Editing a helical minibinder against a bacterial SRPBCC domain-containing protein

The binder covers a surface of this bacterial SRPBCC domain-containing protein where a glycine- and proline-bearing loop lies beside a helix. Aromatic side chains offer hydrophobic contact, the loop exposes backbone for hydrogen bonding, and charged residues sit nearby.

Target sequence: MTIRKSIKVERPPQISFRVFCEAISEWWPKGPSFNGKLLKDMIIEGRVGGRFYERYADGTEYEIGRITAYQPPDLVAFTWRAPSWELPTQVEIRFNAEGSGTRVELEHSGWEQAEKIRETRKNYDSGWDFVLGHYLTHLTTAA

Starting binder, 85 residues: MTAQRLKNLIEVMLDEFSRDPRMVRVFERILRRMEREDDVDDVMDIVLDYFDEMSSYMQRYLLVSLLFRDPDFQLEFMRELRRRR

In silico complex, binder last:
């Protein structure tokens, strides 16, 4: 039940990793956010045990998950739990050199934990396509 | 999902797509009809009434936004969308 995405970006792995993790507030669209609040920032604390969280215009926060691997420029991994989910899922993003660019591969696993979220998995598959499209556009237009 | 949370998402989209006059008009009409509605089902019906007037990109934006904000509501929204077709 693992979601797998693969995109090619025309930037070296060091830049592709940095933009993904350190500029996520710039490329993540404002509509897709938890708790129904206006997303102001999205932050990945770049260390194992760091937080991955949303911060809203009203100053409150929602912790999406925790960083489980942080190996720049190759790998970032974190847990992922929507507010109504009982248990977290896991996301892993790998950045592999490919020519002068980077093959960015995303895996999202742990969907088998409940029948309810198995149906949501199908929509997350297309949701990651949408979000990663914003990441790709940001990299190509921020030259 | 509440009526107010759905109204807030439409306001986010109005701001996001403020440079497309046709889409601004669609979202302003949605917000005008929602203005006095407190029931989430009534507000959902209004959004569904205008869904086909949105561009494909805006439809995806709305659906992905709903997915993150309330996946159970997103599933209900998609079921109602299919039933109307």
């Amino acid at each position: 039940m693992t979601i797998r995405k693969s995109i090619k970006v025309e930037r070296p792995p060091q830049i592709s990793f940095r933009v993904f993790c350190e500029a996520i507030s710039e490329w993540w669209p404002k509509g897709p956010s938890f708790n129904g609040k206006l997303l102001k920032d999205m932050i990945i604390e770049g260390r194992v045990g760091g937080r991955f969280y949303e911060r809203y215009a009203d100053g409150t926060e929602y912790e999406i998950g925790r960083i489980t691997a942080y190996q720049p420029p190759d790998l970032v991994a974190f847990t992922w739990r929507a507010p109504s989910w009982e248990l977290p899922t896991q996301v892993e993003i790998r950045f592999n050199a490919e020519g002068s660019g980077t093959r960015v591969e995303l895996e999202h696993s742990g969907w088998e934990q409940a029948e309810k979220i198995r149906e949501t998995r199908k929509n997350y598959d297309s949701g990651w396509d949408f979000v990663l499209g914003h990441y790709l556009t940001h990299l190509t237009t921020a030259a | 999902m509440t009526a107010q949370r759905l109204k807030n998402l439409i306001e986010v989209m109005l701001d996001e797509f403020s440079r497309d006059p046709r889409m601004v008009r669609v979202f302003e009409r949605i917000l005008r009809r929602m203005e006095r509605e407190d029931d989430v089902d009534d507000v959902m019906d209004i959004v569904l009434d205008y869904f086909d007037e949105m561009s494909s990109y805006m439809q995806r934006y709305l659906l992905v936004s709903l997915l993150f904000r309330d996946p159970d509501f997103q599933l209900e929204f998609m079921r109602e969308l299919r039933r109307r077709r």

At the outset, binder helix 4 does most of the touching: Y57, R60, Y61 and V64 gather around target F130, while binder F68 sits among target W28, W80 and Y124. Helix 1 meets the loop at target K30, and helix 5 reaches target K116, E119 and N123. Every structure and binding effect here comes from computation rather than measurement. Each candidate is compared with its parent, the best design so far.

Suppose S65W and L75K are present. Do we expect a poorer binder? Yes, a far poorer one. In the parent, S65 lies against target G31 and P32, and binder L75 against target E119. The candidate cannot be placed reliably on the target. Tryptophan may be too bulky so near the loop, though the lysine could share the blame.

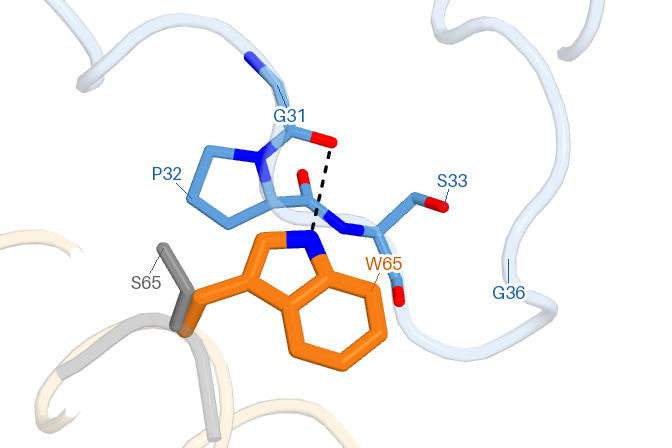
S65W beside target G31 and P32, with the old side chain gray, the new one orange and target residues blue. Throughout, dashed lines are the polar contacts of just the one model drawn; the discussion ignores those that don't recur across predictions.

Is the candidate with R60Q and M78K predicted to bind worse than the parent? No, it is about equivalent. Glutamine rests on target F130 as arginine does, and lysine hydrogen bonds to target N123, which methionine only grazes. Binder D72 also comes near the like-charged target E119, perhaps offsetting that bond. The starting design remains the parent.

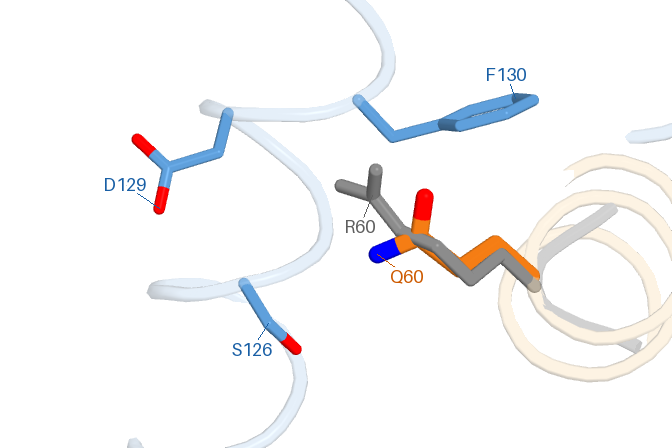
R60Q with target S126, D129 and F130.

How would you classify the modelled effect of E28R and R69K on affinity: enhancing, neutral or detrimental? Enhancing. Binder position 28, in helix 2, makes no lasting target contact with either side chain. At binder position 69, arginine hydrogen bonds to the backbone of target G31, whereas lysine reaches the backbones of G31, S33 and F34. Helix 1 also engages further, its R5 and N8 meeting target F34 and K37 respectively. Lysine's compact ammonium group plausibly suits the loop's carbonyls, although neither edit is tested alone. Both carry forward.

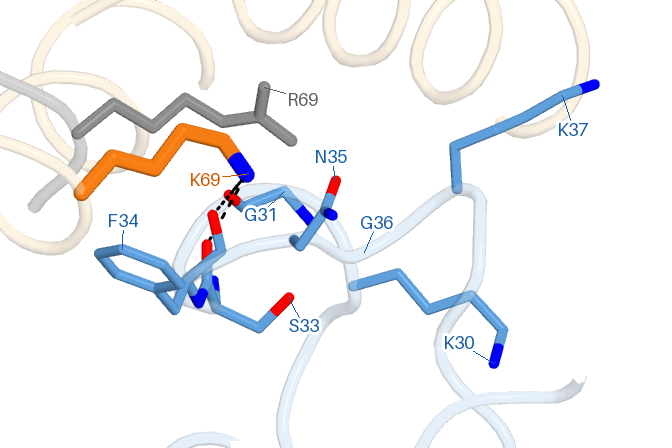
R69K at the target loop containing G31, S33 and F34.

On this new parent, do R60Q and M78K strengthen or weaken the predicted complex? They strengthen it. Glutamine again keeps the contact with target F130, and lysine bonds to target N123 where methionine has no stable partner. Binder Y61 gains target P29, while binder F68 loses target W128. The same pair is neutral on the starting design, so its value seems to depend on the background. Both edits join the parent.

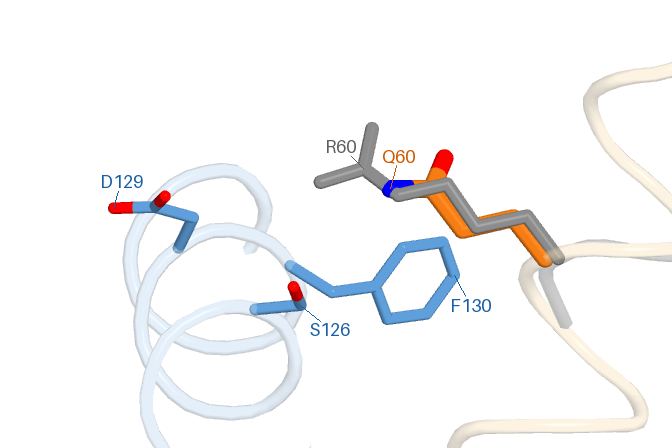
R60Q near target F130, with S126 and D129 alongside.

I only have budget for candidates predicted to improve binding. Does R5Y with L75E qualify? It doesn't; binding drops sharply. Tyrosine touches target N35 and G36 but lacks arginine's hydrogen bond to the target F34 backbone, and helix 1 lets go of target K37. Glutamate bonds to target N123 but abandons leucine's contact with target E119, possibly repelled by its charge.

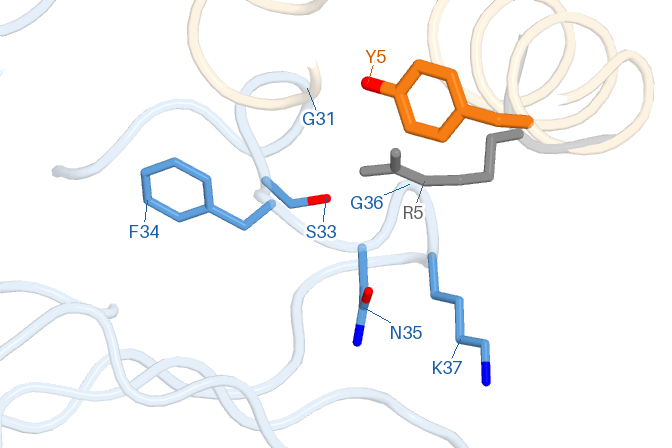
R5Y beside target F34, N35, G36 and K37.

Suppose we make Q60K and L75R. Would predicted binding be poorer? Yes, it would. Lysine keeps glutamine's contact with target F130, and arginine keeps leucine's contact with target E119 while adding a salt bridge. Binder F68 loses touch with target G127, but the contacts don't clearly explain the decline. A new salt bridge is no guarantee of a gain.

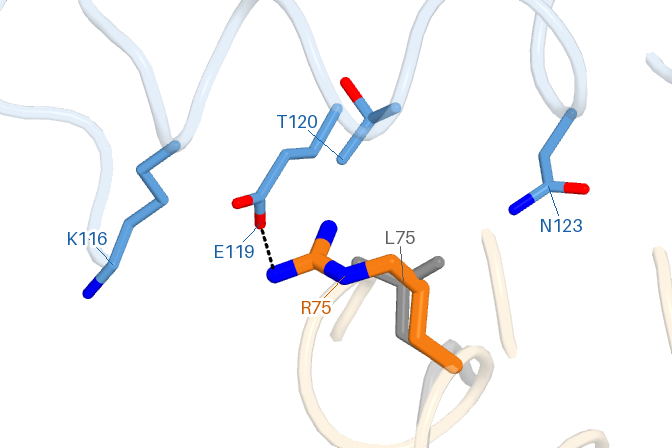
L75R among target K116, E119, T120 and N123.

Is the candidate carrying R5Y and K78R expected to bind worse than the parent? Yes, much worse. Arginine at binder position 78 preserves the hydrogen bond to target N123. Tyrosine lies against target F34 and N35, again without the backbone bond that binder R5 supplies. Two large losses now share R5Y, which casts suspicion on it without isolating it.

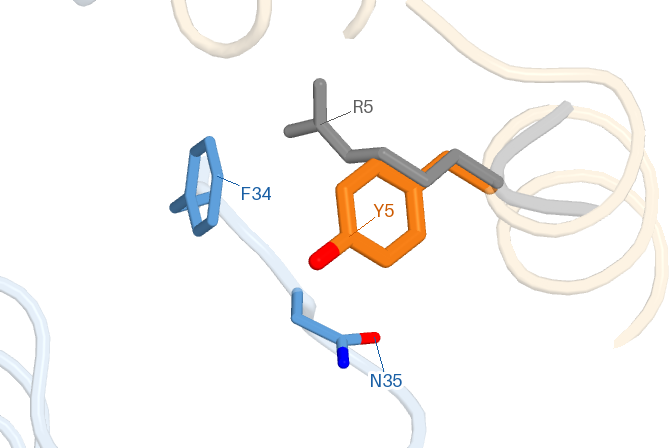
R5Y next to target F34 and N35.

Is the computed effect of Y57M and V64L on affinity enhancing, neutral or detrimental? Strongly detrimental. The parent's tyrosine leans on target F130 and hydrogen bonds to target H134; methionine holds neither. Leucine retains valine's target partners, P32, G127 and F130, yet binder Q60 and Y61 each lose a contact. The missing aromatic ring, the extra bulk or both may unsettle helix 4.

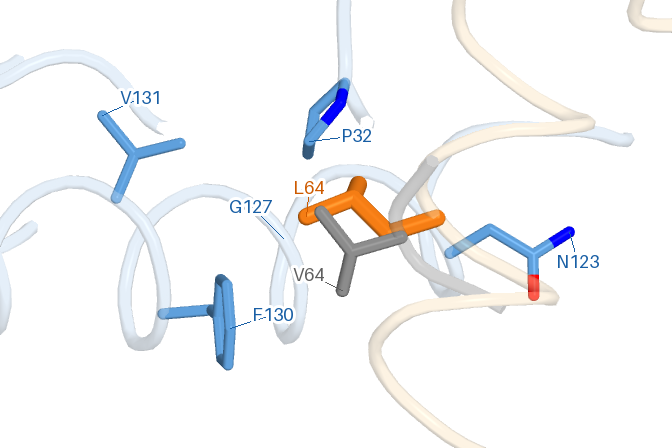
V64L facing target P32, G127 and F130.

Do F68M and Q74L strengthen or weaken the modelled complex? They weaken it. Methionine still reaches target W28, P32 and W80 and adds S33 and F34, but gives up phenylalanine's contacts with target Y124, G127 and V131. Leucine touches target N123 without glutamine's hydrogen bond. Both edits thus appear to loosen the hold on the target helix.

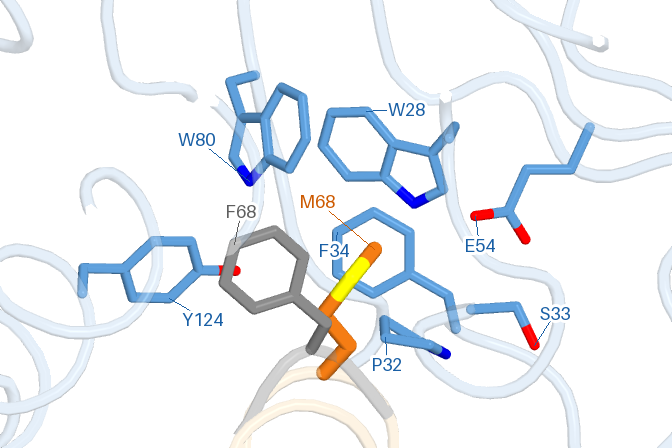
F68M among target W28, P32, F34, W80 and Y124.

If only predicted gains are worth paying for, does N8E with V64Q qualify? It doesn't; binding falls a long way. Glutamate might seem a natural partner for target K37, yet it hardly reaches that residue, which asparagine does contact. Glutamine keeps valine's neighbours and bonds to the target G127 backbone, but burying an amide between target P32 and F130 may cost more than the bond returns.

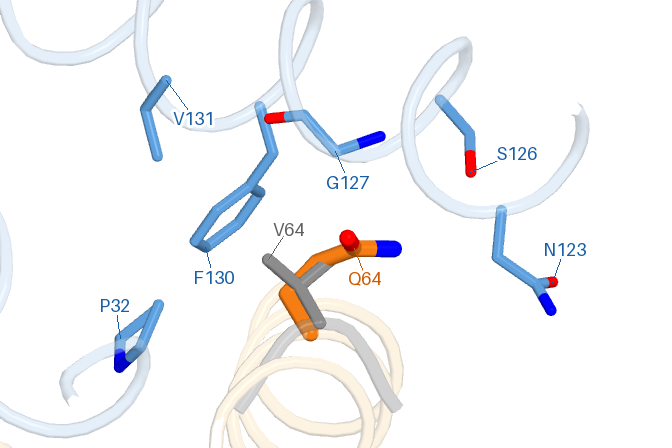
V64Q with target P32, G127 and F130.

Imagine V12T and L67E in place. Would you expect a poorer binder? Yes, a much poorer one. Valine touches target K30, G36 and K37, whereas threonine keeps only K30. Glutamate hydrogen bonds to target N123 but loses leucine's contact with target Y124. Both edits put polar groups where hydrocarbon seems to fit, and binder R5 also releases target F34.

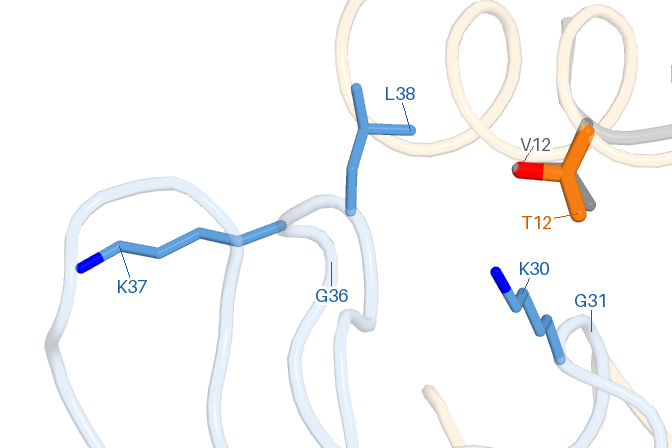
V12T near target K30, G36 and K37.

Does the candidate with L9H and K78V bind worse than the parent in the prediction? Yes, far worse. Leucine's contact with target G31 and lysine's hydrogen bond to target N123 both disappear, and neither replacement finds a consistent partner. The salt bridge from binder E11 to target K37 goes too, so both helices flanking helix 4 probably lose support.

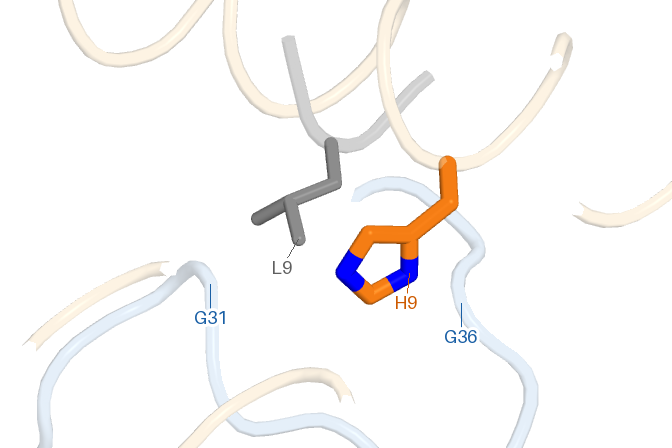
L9H beside target G31 and G36.

Where do S65A and P71D fall for predicted affinity: enhancing, neutral or detrimental? Detrimental. Alanine stays against target G31 and P32 but has no hydroxyl to repeat serine's bond to the G31 backbone. Proline nestles against target A82, W85 and T120; aspartate keeps only T120, adding a hydrogen bond. That patch may prefer proline's nonpolar ring to a charge.

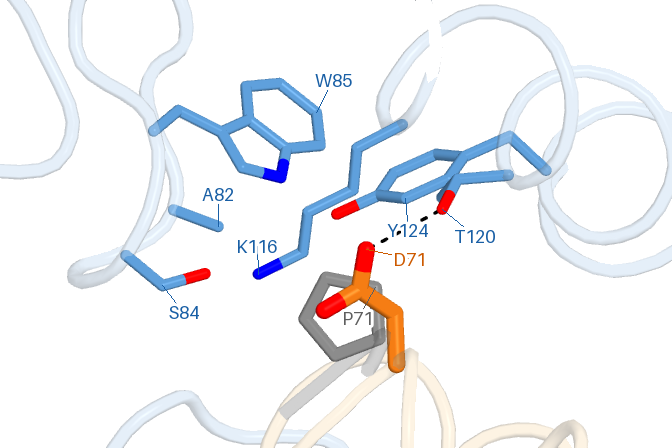
P71D with target A82, W85 and T120.

Do L67A and L75F make the computed complex stronger or weaker? Much weaker. Alanine still touches target N123 but, unlike leucine, falls short of target Y124. Phenylalanine, despite its size, loses leucine's contact with target E119 and settles on nothing else. Shape appears to matter here as well as hydrophobicity.

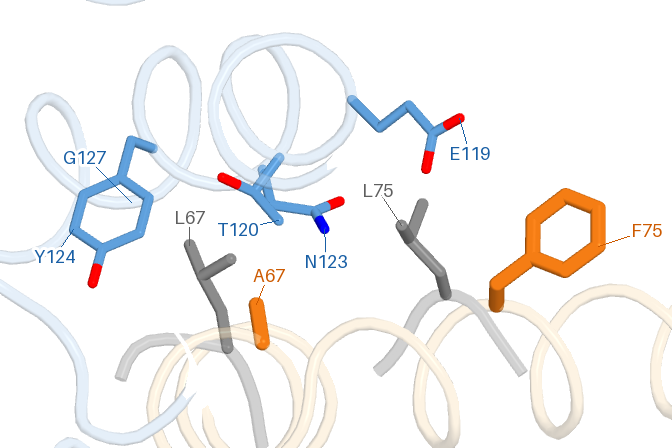
L67A and L75F along target E119, N123 and Y124.

My budget still covers only predicted improvements. Does L9M with Y61R earn a place? It doesn't; binding declines steeply. Methionine trades leucine's target G31 for P32. Tyrosine spans target P29, G31, P32 and F130 and bonds to the G31 backbone, while arginine keeps just F130 and bonds to the target K30 backbone instead. The broad ring probably bridges loop and helix better than a flexible chain.

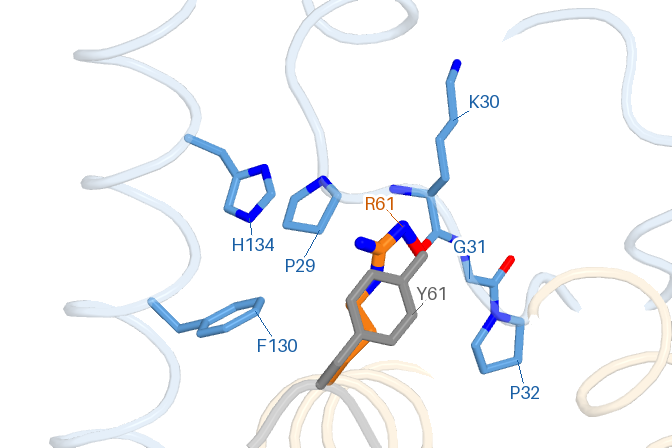
Y61R among target P29, K30, G31, P32 and F130.

Suppose the binder carries L67M and K78E. Is it predicted to become poorer? Yes, by a wide margin. Methionine preserves leucine's contacts with target N123 and Y124, but glutamate loses lysine's bond to N123, and several helix 1 contacts vanish. Another acid on helix 5, which faces target E119, may be unwelcome, though methionine cannot be cleared.

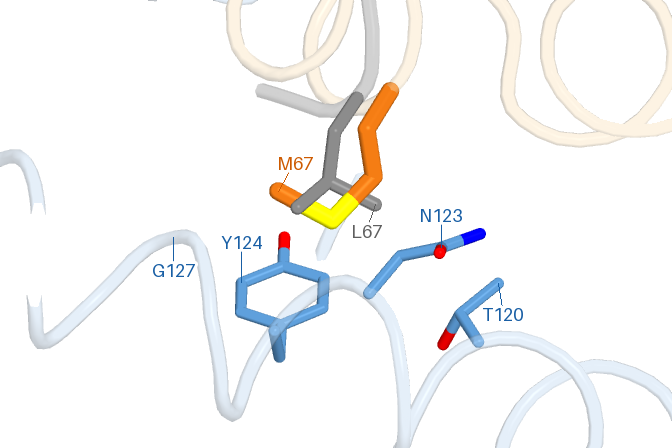
L67M against target N123 and Y124.

Is the candidate with M58A and Q60R a worse binder than the parent, as modelled? No, it is about the same. Neither methionine nor alanine at binder position 58 holds on to the target, and the restored arginine meets target F130 as glutamine does. This hints that M78K matters more than R60Q in their joint gain, although M58A clouds the comparison. The parent stays.

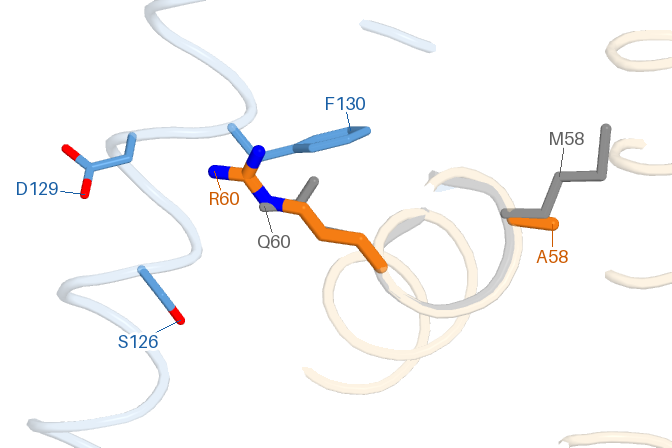
Q60R and M58A, with target S126, D129 and F130.

Would you call L67R with L75T enhancing, neutral or detrimental to expected affinity? Severely detrimental. The parent's leucines cover target N123, Y124 and E119, and with both replaced no trustworthy arrangement of the complex emerges. Losing their nonpolar surface is a plausible cause, but there are no new contacts to judge by.

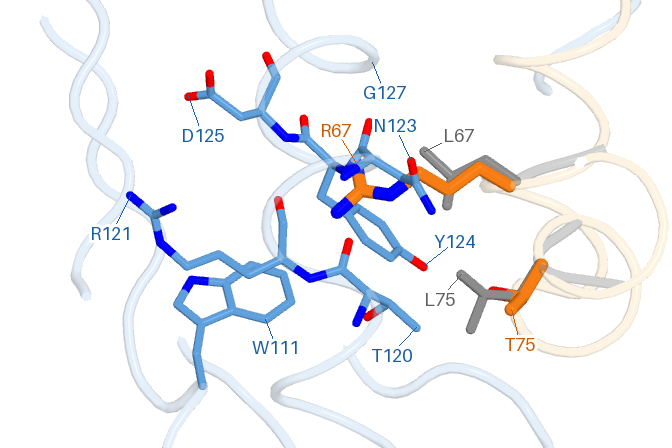
L67R and L75T laid onto the parent's pose, near target T120, N123 and Y124.

Do R5T and N8E strengthen or weaken the predicted complex? They weaken it greatly. Threonine touches target G36 in place of arginine's hold on target F34, and glutamate merely brushes G36 instead of meeting target K37 as asparagine does. Binder E11 and V12 lose K37 as well, suggesting that helix 1 grips this stretch as a unit.

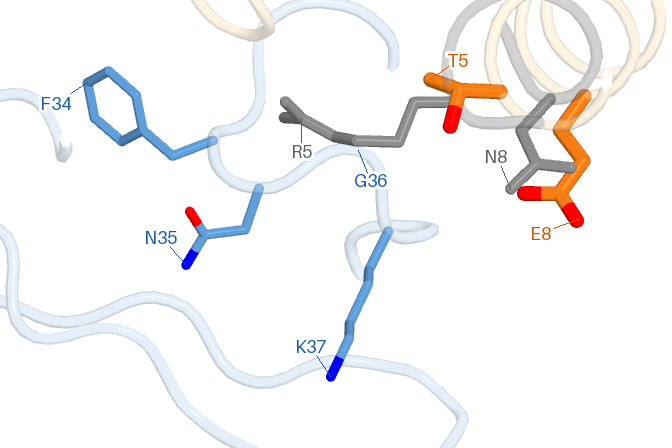
N8E and R5T beside target F34, N35, G36 and K37.

The best design overall therefore carries E28R, R60Q, R69K and M78K. It is predicted to bind far better than the start, with a confidently modelled interface.

Final sequence: MTAQRLKNLIEVMLDEFSRDPRMVRVFRRILRRMEREDDVDDVMDIVLDYFDEMSSYMQQYLLVSLLFKDPDFQLEFKRELRRRR

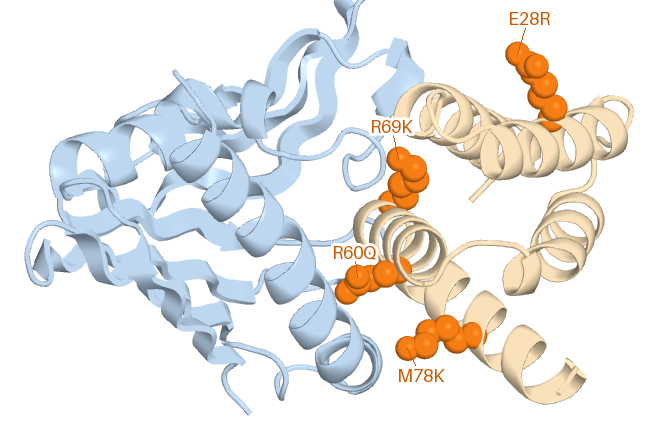
The whole final complex, with the target pale blue, the binder pale orange and the side chains that differ from the start as orange spheres.

What, then, does this target want? Since edits come in pairs, each residue's role is an inference. The predictions favor a closely fitted core on binder helix 4: tyrosines at 57 and 61 around target F130, valine at 64, a small serine at 65, leucine at 67 against target Y124, and phenylalanine at 68 among the target's aromatics. They favor binder R5 and K69 as donors to the loop backbone, and binder Q74 and K78 as partners for target N123. Binder N8, L9, E11, V12, P71 and L75 support the flanks, while position 60 appears to accept glutamine or arginine.

The predictions disfavor bulk at binder position 65, polar or charged replacements for the fitted nonpolar residues, loss of the aromatic rings, and acids at 8 or 78. Every candidate that replaces binder R5, L67 or L75 fares worse, and an added hydrogen bond or salt bridge is a poor bet when it comes at the price of existing packing.